# Antibody substitutions against the mitomycin resistance protein

The target is the bacterial mitomycin resistance protein: MAASIEISSLKRAGNLQDLISVGPATLRDFELLGIRSVAQLAKSNPSKMYRRLCELTGETQDICCLDVFQAAVAQARSPRLAPEKSVWWYWSRKRKARRGKA

The starting antibody Fv, numbered sequentially along each chain: VH: QVQLVQSGAEVKKPGSSVKVSCKASGGSFSDYDYHWVRQAPGQGLEWMGEIQLTIGFRDYNQRFKGRVTITADESTSTAYMELSSLRSEDTAVYYCARPDEEEYTTPFAIWGQGTLVTVSS VL: DIVMTQTPLSLSVTPGQPASISCRSSQSFLNLEEFIYLHWYLQKPGQSPQLLIYEASDRDSGVPDRFSGSGSGTDFTLKISRVEAEDVGVYYCMQDMSLRDTFGQGTKLEIK

A model of the two together, with the target as the first chain:
């Protein structure tokens, strides 16, 4: 799984749709959040993105949206990101592990 | 470099309102969050609220419950903070701040010079 | 809201000596590997606050290397290896993990 994703993630993403873990639903979330480029995404705080999305929609969003936002922002910030950090479930596991330690 | 230039000091009576401006120079105005932070004399920093104009997002510190309104004008690249029903406790320096555009940092990377608002009876 | 508690609230230091300021958060999620939501600001007398250290340990451009930050979880520290006269002011920690950004109470640094 990680190896095949690594091949895809070696491409420097120029557009939001090229980011690993970013599908059509996430692209619509970016549109709502006013995030239109990888450069803009790199300057974003994924925790605030999730909270802001919940406020803008008036609904509690699936927490996996946060995991996806973390994967996306990490890719936007680092052209040499470790391939496992491009996938949202890496962040999901980290979140669940930290929640168990809190 | 981006600069935030605020309106001048104001003296206000209790019960009135004040509207402080924060003009941004350089860069794209609408792409950034604009935050307001105040500091009463001899006290610490208190976040008041934020605006992100492009998406119509606003959020306010609950301590001000309906007394603060944050707006922006794209045509003049200016953010505004209005505080109503002024009390003597609202005497403070009011700052605007925004994120840096060149590297990831914090929402308060670039600060205005501050605007002293004095509320006296 | 996330409460940020600084200690000490006031510090008087002989020039050339080190200084250390502690910041503790009410929530333990300020660090999530690549995303650290703790920052330090300095407000010199009569000036606006200025960013000093972001993401717990990264110095902003132009900040001398005698300033260093560290910490994780709920406990963070700002250190000045050799205090100089220009370091006088109030130091604030700040978190941006949530929409409601909050500052510590501030630590006033003075020269003896």
């Amino acid at each position: 799984m990680a190896a095949s994703i690594e091949i895809s993630s070696l491409k420097r993403a120029g557009n939001l749709q090229d980011l690993i873990s970013v599908g059509p639903a996430t692209l619509r979330d970016f549109e709502l959040l006013g995030i239109r480029s990888v450069a803009q995404l790199a300057k974003s705080n994924p925790s605030k993105m999730y909270r802001r999305l919940c406020e803008l929609t008036g609904e509690t969003q699936d927490i996996c949206c946060l995991d996806v936002f973390q994967a996306a922002v990490a890719q936007a910030r680092s052209p040499r990101l470790a391939p496992e950090k491009s996938v949202w479930w890496y962040w999901s596991r980290k979140r669940k592990a930290r929640r168990g330690k809190a | 470099q981006v600069q935030l230039v605020q309106s001048g000091a104001e003296v206000k009576k209790p019960g009135s309102s004040v509207k402080v401006s924060c003009k941004a120079s350089g860069g794209s105005f609408s792409d950034y969050d604009y935050h307001w932070v105040r500091q009463a004399p001899g006290q610490g920093l208190e976040w008041m609220g934020e605006i992100q104009l492009t998406i119509g997002f606003r959020d306010y510190n609950q301590r001000f419950k309906g007394r603060v309104t944050i707006t922006a004008d794209e045509s003049t690249s200016t953010a505004y903070m209005e505080l109503s029903s002024l009390r003597s406790e609202d005497t403070a320096v009011y700052y605007c701040a925004r994120p840096d555009e060149e590297e990831y940092t914090t929402p308060f990377a670039i600060w205005g010079q501050g605007t002293l608002v004095t509320v006296s009876s | 809201d996330i409460v940020m508690t600084q200690t000490p609230l006031s510090l008087s230091v002989t020039p050339g000596q080190p200084a250390s300021i502690s910041c503790r958060s009410s929530q333990s999620f300020l660090n999530l590997e690549e995303f650290i939501y703790l920052h330090w600001y300095l407000q010199k007398p009569g000036q606006s606050p200025q960013l000093l250290i972001y993401e717990a340990s990264d110095r902003d451009s132009g900040v001398p290397d005698r300033f260093s930050g560290s910490g994780s979880g709920t406990d963070f520290t700002l250190k000045i290896s050799r205090v100089e006269a220009e370091d006088v002011g109030v130091y604030y920690c700040m978190q941006d993990m949530s929409l409601r950004d909050t500052f510590g109470q501030g630590t006033k640094l003075e020269i003896k």

All structures and binding effects here are computed predictions that experiments would have to confirm.

## Loops facing target Arg52 and Asn45

Problem: What follows from heavy-chain phenylalanine in place of Asp31, glutamate in place of Asp33 and leucine in place of Gln52?

Solution: Predicted affinity is far lower, so the starting design remains the parent. Heavy-chain Asp33 forms a salt bridge with target Arg52, while the other two residues only graze the target. Glutamate's extra length may misplace the charge, but the variant has no reliable pose to show this.

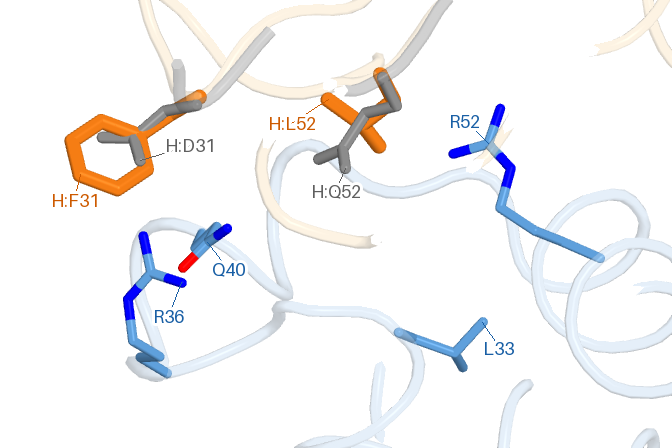
Heavy-chain Phe31 and Leu52 overlaid on the parent's pose near target Leu33, Arg36 and Arg52, with old side chains gray, new ones orange and target residues blue. The close-ups each come from a single predicted structure, whose polar contacts are dashed; a bond that most other predictions lack is treated as absent in the text.

Problem: How does the light chain fare with tyrosine in place of both Phe29 and Asp96?

Solution: The variant is predicted to bind much more weakly. In the parent, light-chain Phe29 hardly reaches the target, and the Asp96 backbone hydrogen-bonds to target Asn45. Tyrosine has the same backbone, but its bulk might shift the loop.

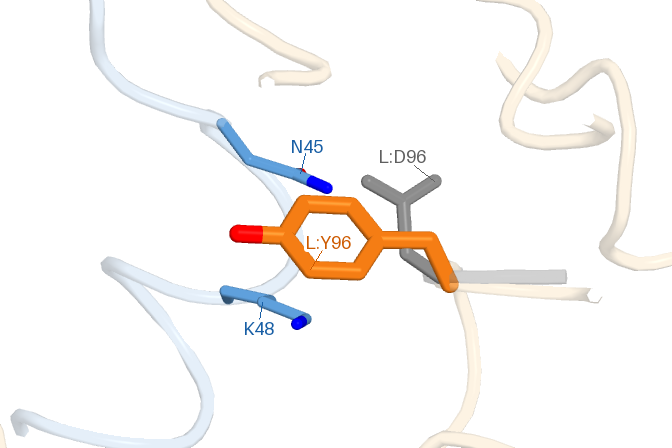
Light-chain Tyr96 overlaid on the parent's pose near target Asn45 and Lys48.

Problem: What about leucine in place of heavy-chain Ile55, with histidine in place of light-chain Tyr37?

Solution: Predicted affinity is far higher, and this variant becomes the parent. Heavy-chain Leu55 rests against target Gly34 and Ile35, whereas isoleucine meets target Leu33. Light-chain His37 gives up tyrosine's packing against target Ser47 but adds a hydrogen bond to target Asn45.

The antibody also shifts. Heavy-chain Phe57 trades target Glu55 for Leu33, a more natural hydrophobic partner. Heavy-chain Asp59 takes over from Asp33 and Glu50 in pairing with target Arg52, though it nears the like-charged target Glu55. The gain could arise from either substitution or from this rearrangement.

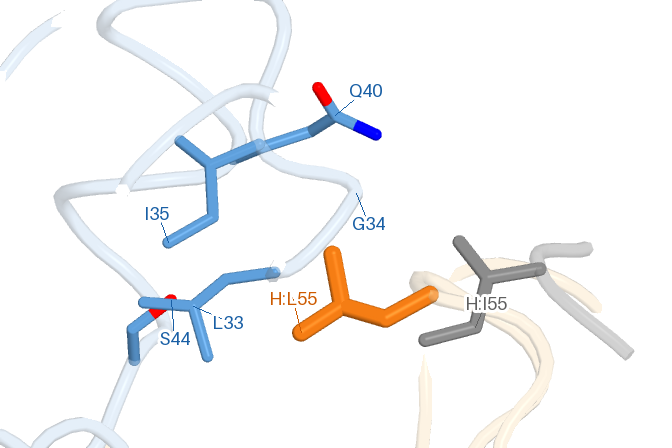
Heavy-chain Leu55 near target Leu33, Gly34 and Ile35, with the old binder overlaid on the new pose.

Problem: What happens with light-chain tyrosine in place of His37 and aspartate in place of Leu99?

Solution: The step is computed to be strongly unfavorable. It removes the histidine bonded to target Asn45 and the leucine lying against target Lys48, Arg51 and Arg52. Those positive residues have long carbon stems, which may suit leucine better than a short acid.

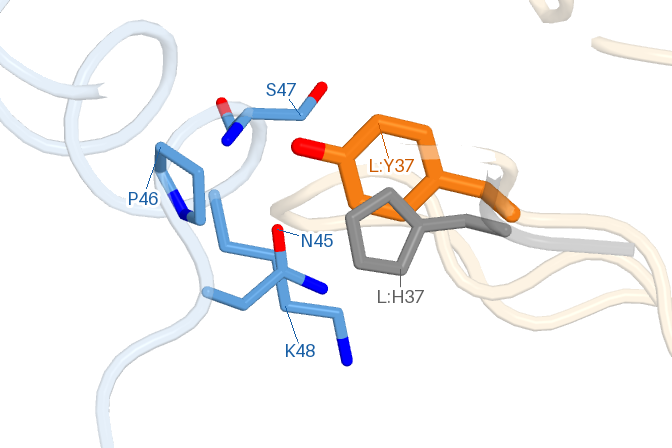
Light-chain Tyr37 overlaid on the parent's pose near target Asn45 and Ser47.

Problem: What is the effect of leucine in place of heavy-chain Phe57 and glutamine in place of light-chain Asp96?

Solution: Predicted affinity is much lower. The parent's ring touches target Leu33, Arg52 and Leu56, a patch that leucine may cover less fully. Glutamine could also disturb the backbone hydrogen bond to target Asn45.

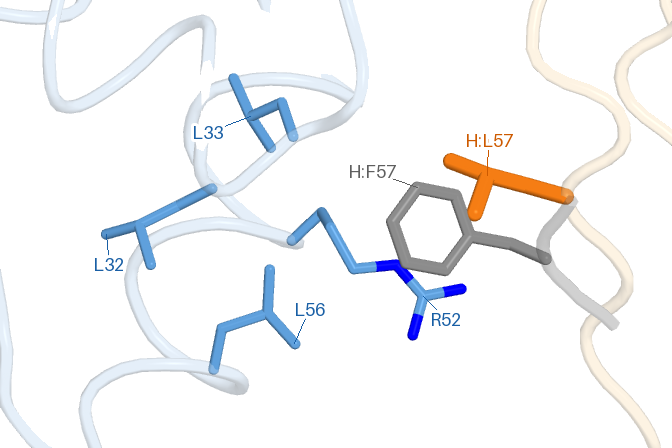
Heavy-chain Leu57 near target Leu33, Arg52 and Leu56.

## Around target Lys43 and Arg51

Problem: What if aspartate stands in place of both heavy-chain Tyr104 and light-chain Ser98?

Solution: This design is predicted to bind far more weakly. The parent's tyrosine lies against target Ala42, Lys43 and Arg77, and its serine against target Arg51. Attraction to these positive surroundings apparently cannot replace the fit of the original side chains.

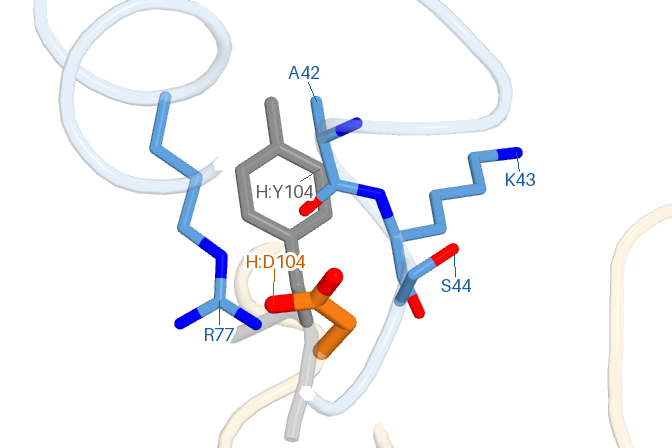
Heavy-chain Asp104 overlaid on the parent's pose near target Ala42, Lys43 and Arg77.

Problem: What comes of arginine in place of heavy-chain Thr54, plus light-chain aspartate in place of Leu30 and glutamine in place of Met97?

Solution: The combination is computed to be very unfavorable. In the parent, the threonine brushes target Gln40, the leucine meets target Leu66, and the methionine backbone hydrogen-bonds to target Arg51. Lost hydrophobic contact or repulsion between arginine and target Lys43 could contribute.

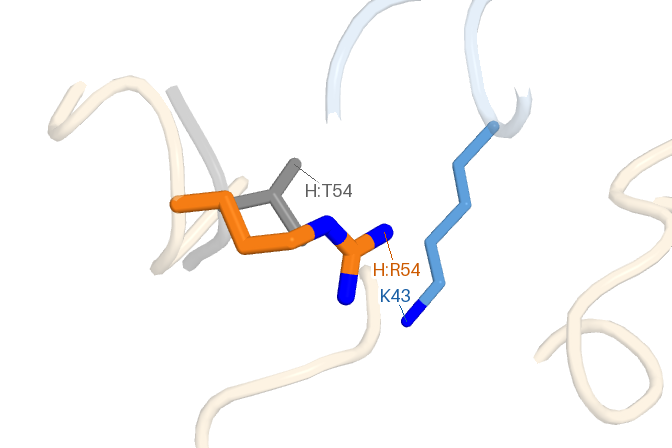
Heavy-chain Arg54 overlaid on the parent's pose near target Lys43.

Problem: How does the heavy chain respond to glutamate in place of Asp31 and tyrosine in place of Thr105?

Solution: Predicted affinity is far lower. The original residues only skim target Lys43 and Arg77, respectively, so their contacts do not explain the loss.

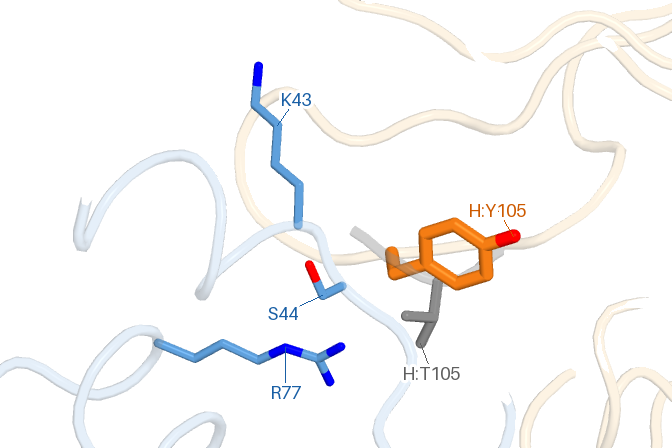
Heavy-chain Tyr105 overlaid on the parent's pose near target Lys43 and Arg77.

## Acids facing target Lys85, Lys94 and Lys48

Problem: What results from asparagine in place of heavy-chain Tyr32, plus light-chain aspartate in place of Glu33 and tyrosine in place of His37?

Solution: The variant is predicted to bind more tightly and becomes the parent. Light-chain Asp33 keeps the salt bridges to target Lys85 and Lys94 and the hydrogen bond to Tyr90. The shorter acid also nestles against target Tyr90, Trp91 and Lys94, suggesting a closer fit.

Light-chain Tyr37 touches target Asn45 and Ser47, exchanging the hydrogen bond to the former for one to the latter's backbone. Heavy-chain position 32 has no stable contact before or after, and heavy-chain Tyr104 leaves target Ala42. No substitution earns sole credit, but tyrosine's return points to light-chain Asp99 as the likelier liability in their earlier pairing.

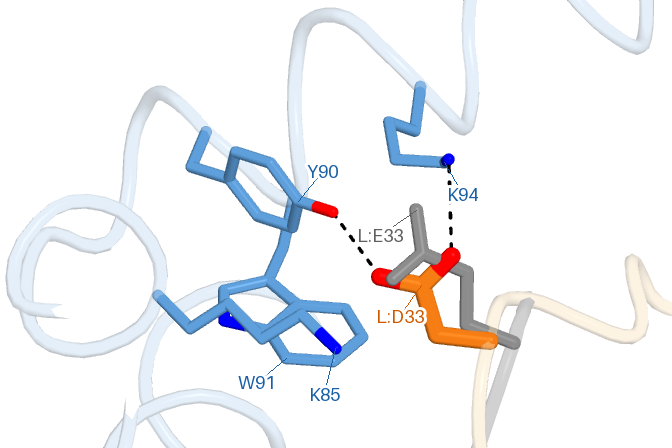
Light-chain Asp33 near target Lys85, Tyr90, Trp91 and Lys94.

Problem: What about heavy-chain aspartate in place of Glu50 and tryptophan in place of Phe57, with glutamate in place of light-chain Asp101?

Solution: This step is computed to be strongly unfavorable. Tryptophan retains contact with target Leu33 and Arg52 but loses Leu56, so the larger ring may fit poorly. Either light-chain acid pairs with target Lys48, and neither heavy-chain acid makes a lasting contact.

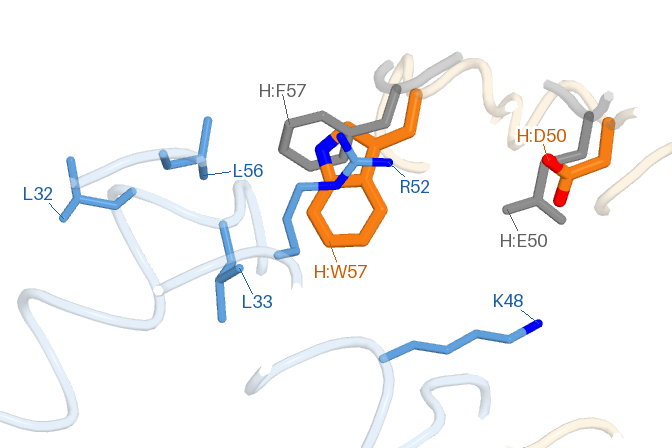
Heavy-chain Trp57 and Asp50 near target Leu33, Lys48, Arg52 and Leu56.

## The target's Gly34 loop and Arg51 helix

Problem: What happens with arginine in place of heavy-chain Leu55 and asparagine in place of light-chain Ser98?

Solution: Predicted affinity is much lower. Arginine keeps target Gly34 and gains a hydrogen bond to the backbone of target Glu31, but loses Ile35. Asparagine only grazes target Arg51, where serine sits closely. The new bond seems too little to offset the lost packing.

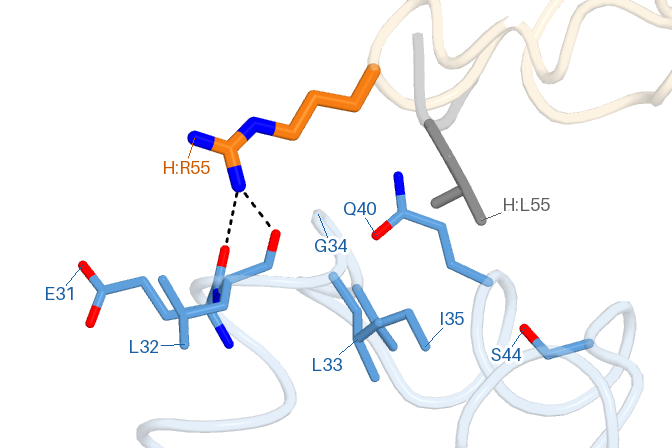
Heavy-chain Arg55 near target Glu31, Gly34 and Ile35.

Problem: How do threonine in place of heavy-chain Leu55 and glutamine in place of light-chain Leu99 fare?

Solution: The design is predicted to bind far more weakly. One parent leucine covers target Gly34 and Ile35, the other target Lys48, Arg51 and Arg52. More polar replacements may be costlier to bury, although the variant cannot be placed reliably.

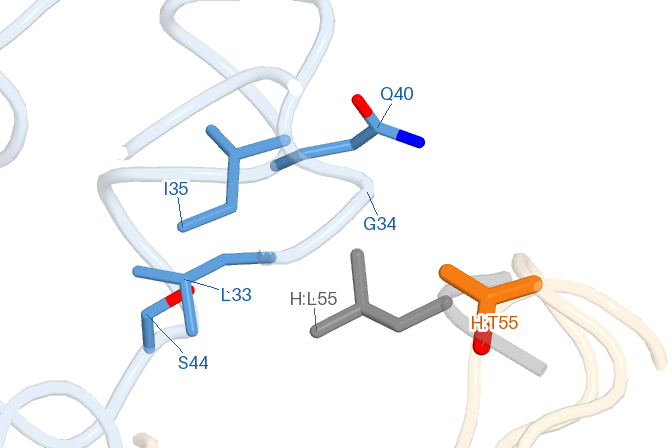
Heavy-chain Thr55 overlaid on the parent's pose near target Gly34 and Ile35.

Problem: What follows from isoleucine in place of heavy-chain Leu55 and glycine in place of light-chain Leu32?

Solution: The pair is computed to be very unfavorable. Glycine removes a side chain that rests against target Trp91, Lys94, Arg95 and Arg98, and may loosen the loop. Isoleucine branches nearer the backbone than leucine, possibly fitting target Gly34 and Ile35 less well.

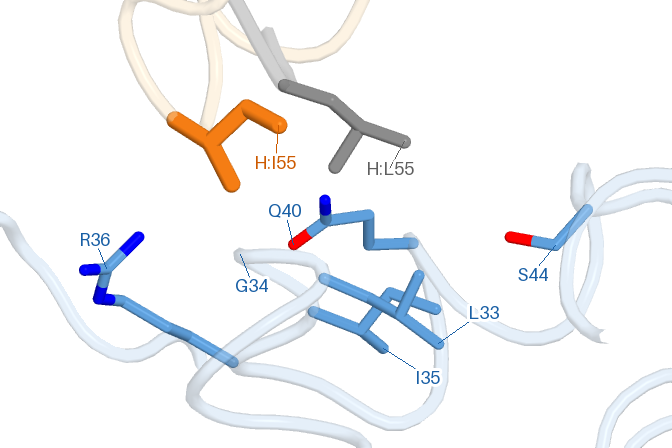
Heavy-chain Ile55 near target Leu33, Gly34 and Ile35.

Problem: What if the light chain carries aspartate in place of Ser98 and tyrosine in place of Leu99?

Solution: Predicted affinity is far lower. Both parent residues touch target Arg51, and leucine also meets target Lys48 and Arg52. A ring may be too bulky here, though the same aspartate also appears in an earlier unfavorable step.

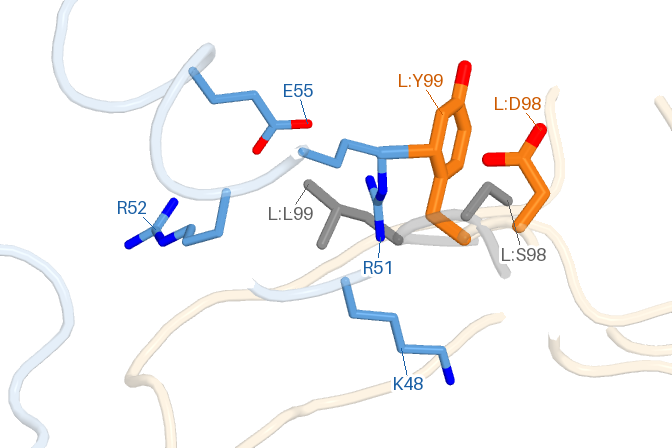
Light-chain Asp98 and Tyr99 near target Lys48, Arg51, Arg52 and Glu55.

Problem: What is the effect of glutamate in place of heavy-chain Asp59 and isoleucine in place of light-chain Leu99?

Solution: The variant is predicted to bind much more weakly. The parent's aspartate pairs with target Arg52 close to target Glu55, so a longer acid might upset the balance of attraction and repulsion. Isoleucine could also lose leucine's fit along this helix.

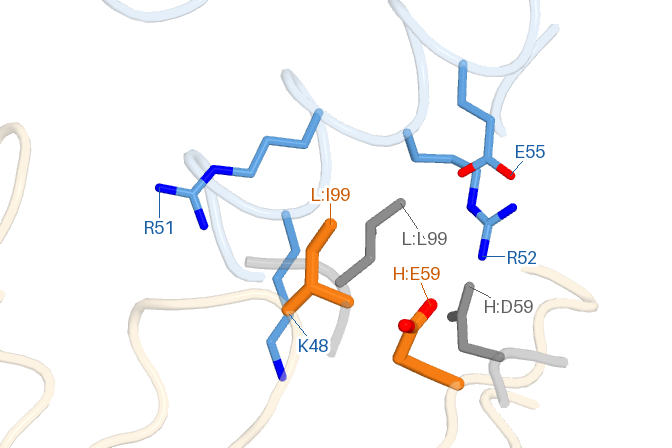
Heavy-chain Glu59 and light-chain Ile99 near target Lys48, Arg51, Arg52 and Glu55.

## The whole interface

The best design overall, with far higher predicted affinity than the start, carries heavy-chain Asn32 and Leu55 and light-chain Asp33: VH: QVQLVQSGAEVKKPGSSVKVSCKASGGSFSDNDYHWVRQAPGQGLEWMGEIQLTLGFRDYNQRFKGRVTITADESTSTAYMELSSLRSEDTAVYYCARPDEEEYTTPFAIWGQGTLVTVSS VL: DIVMTQTPLSLSVTPGQPASISCRSSQSFLNLDEFIYLHWYLQKPGQSPQLLIYEASDRDSGVPDRFSGSGSGTDFTLKISRVEAEDVGVYYCMQDMSLRDTFGQGTKLEIK

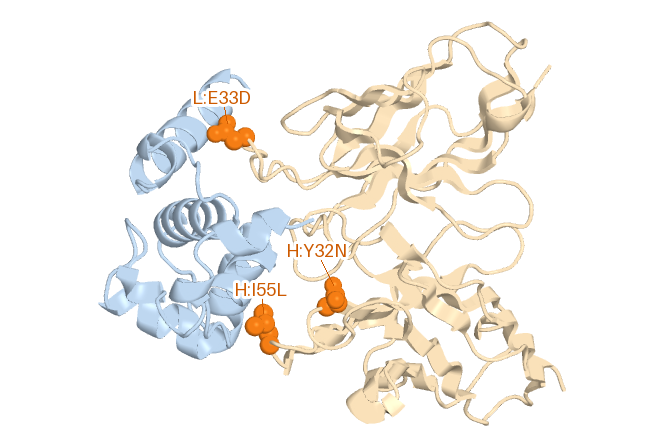
The final complex, with the target pale blue, the antibody pale orange and side chains that differ from the start as orange spheres.

On the heavy chain, the predictions favor Leu55 against target Gly34 and Ile35, Phe57 across target Leu33, Arg52 and Leu56, Asp59 paired with target Arg52, and Tyr104 against target Lys43.

On the light chain, they favor hydrophobic Leu32 and Phe35 around target Trp91, and Tyr37 beside target Asn45 and Ser47. Small Ser98 and nonpolar Leu99 lie along the target's Arg51 helix, next to backbone hydrogen bonds from light-chain Asp96 and Met97. The light-chain acids Asp33, Glu34 and Asp101 pair with target lysines.

Because every step combines substitutions, these preferences are inferences. They argue against replacing packing residues with acids merely because the target is positive nearby, against adding bulk at the edges, and against assuming that similar side chains are interchangeable.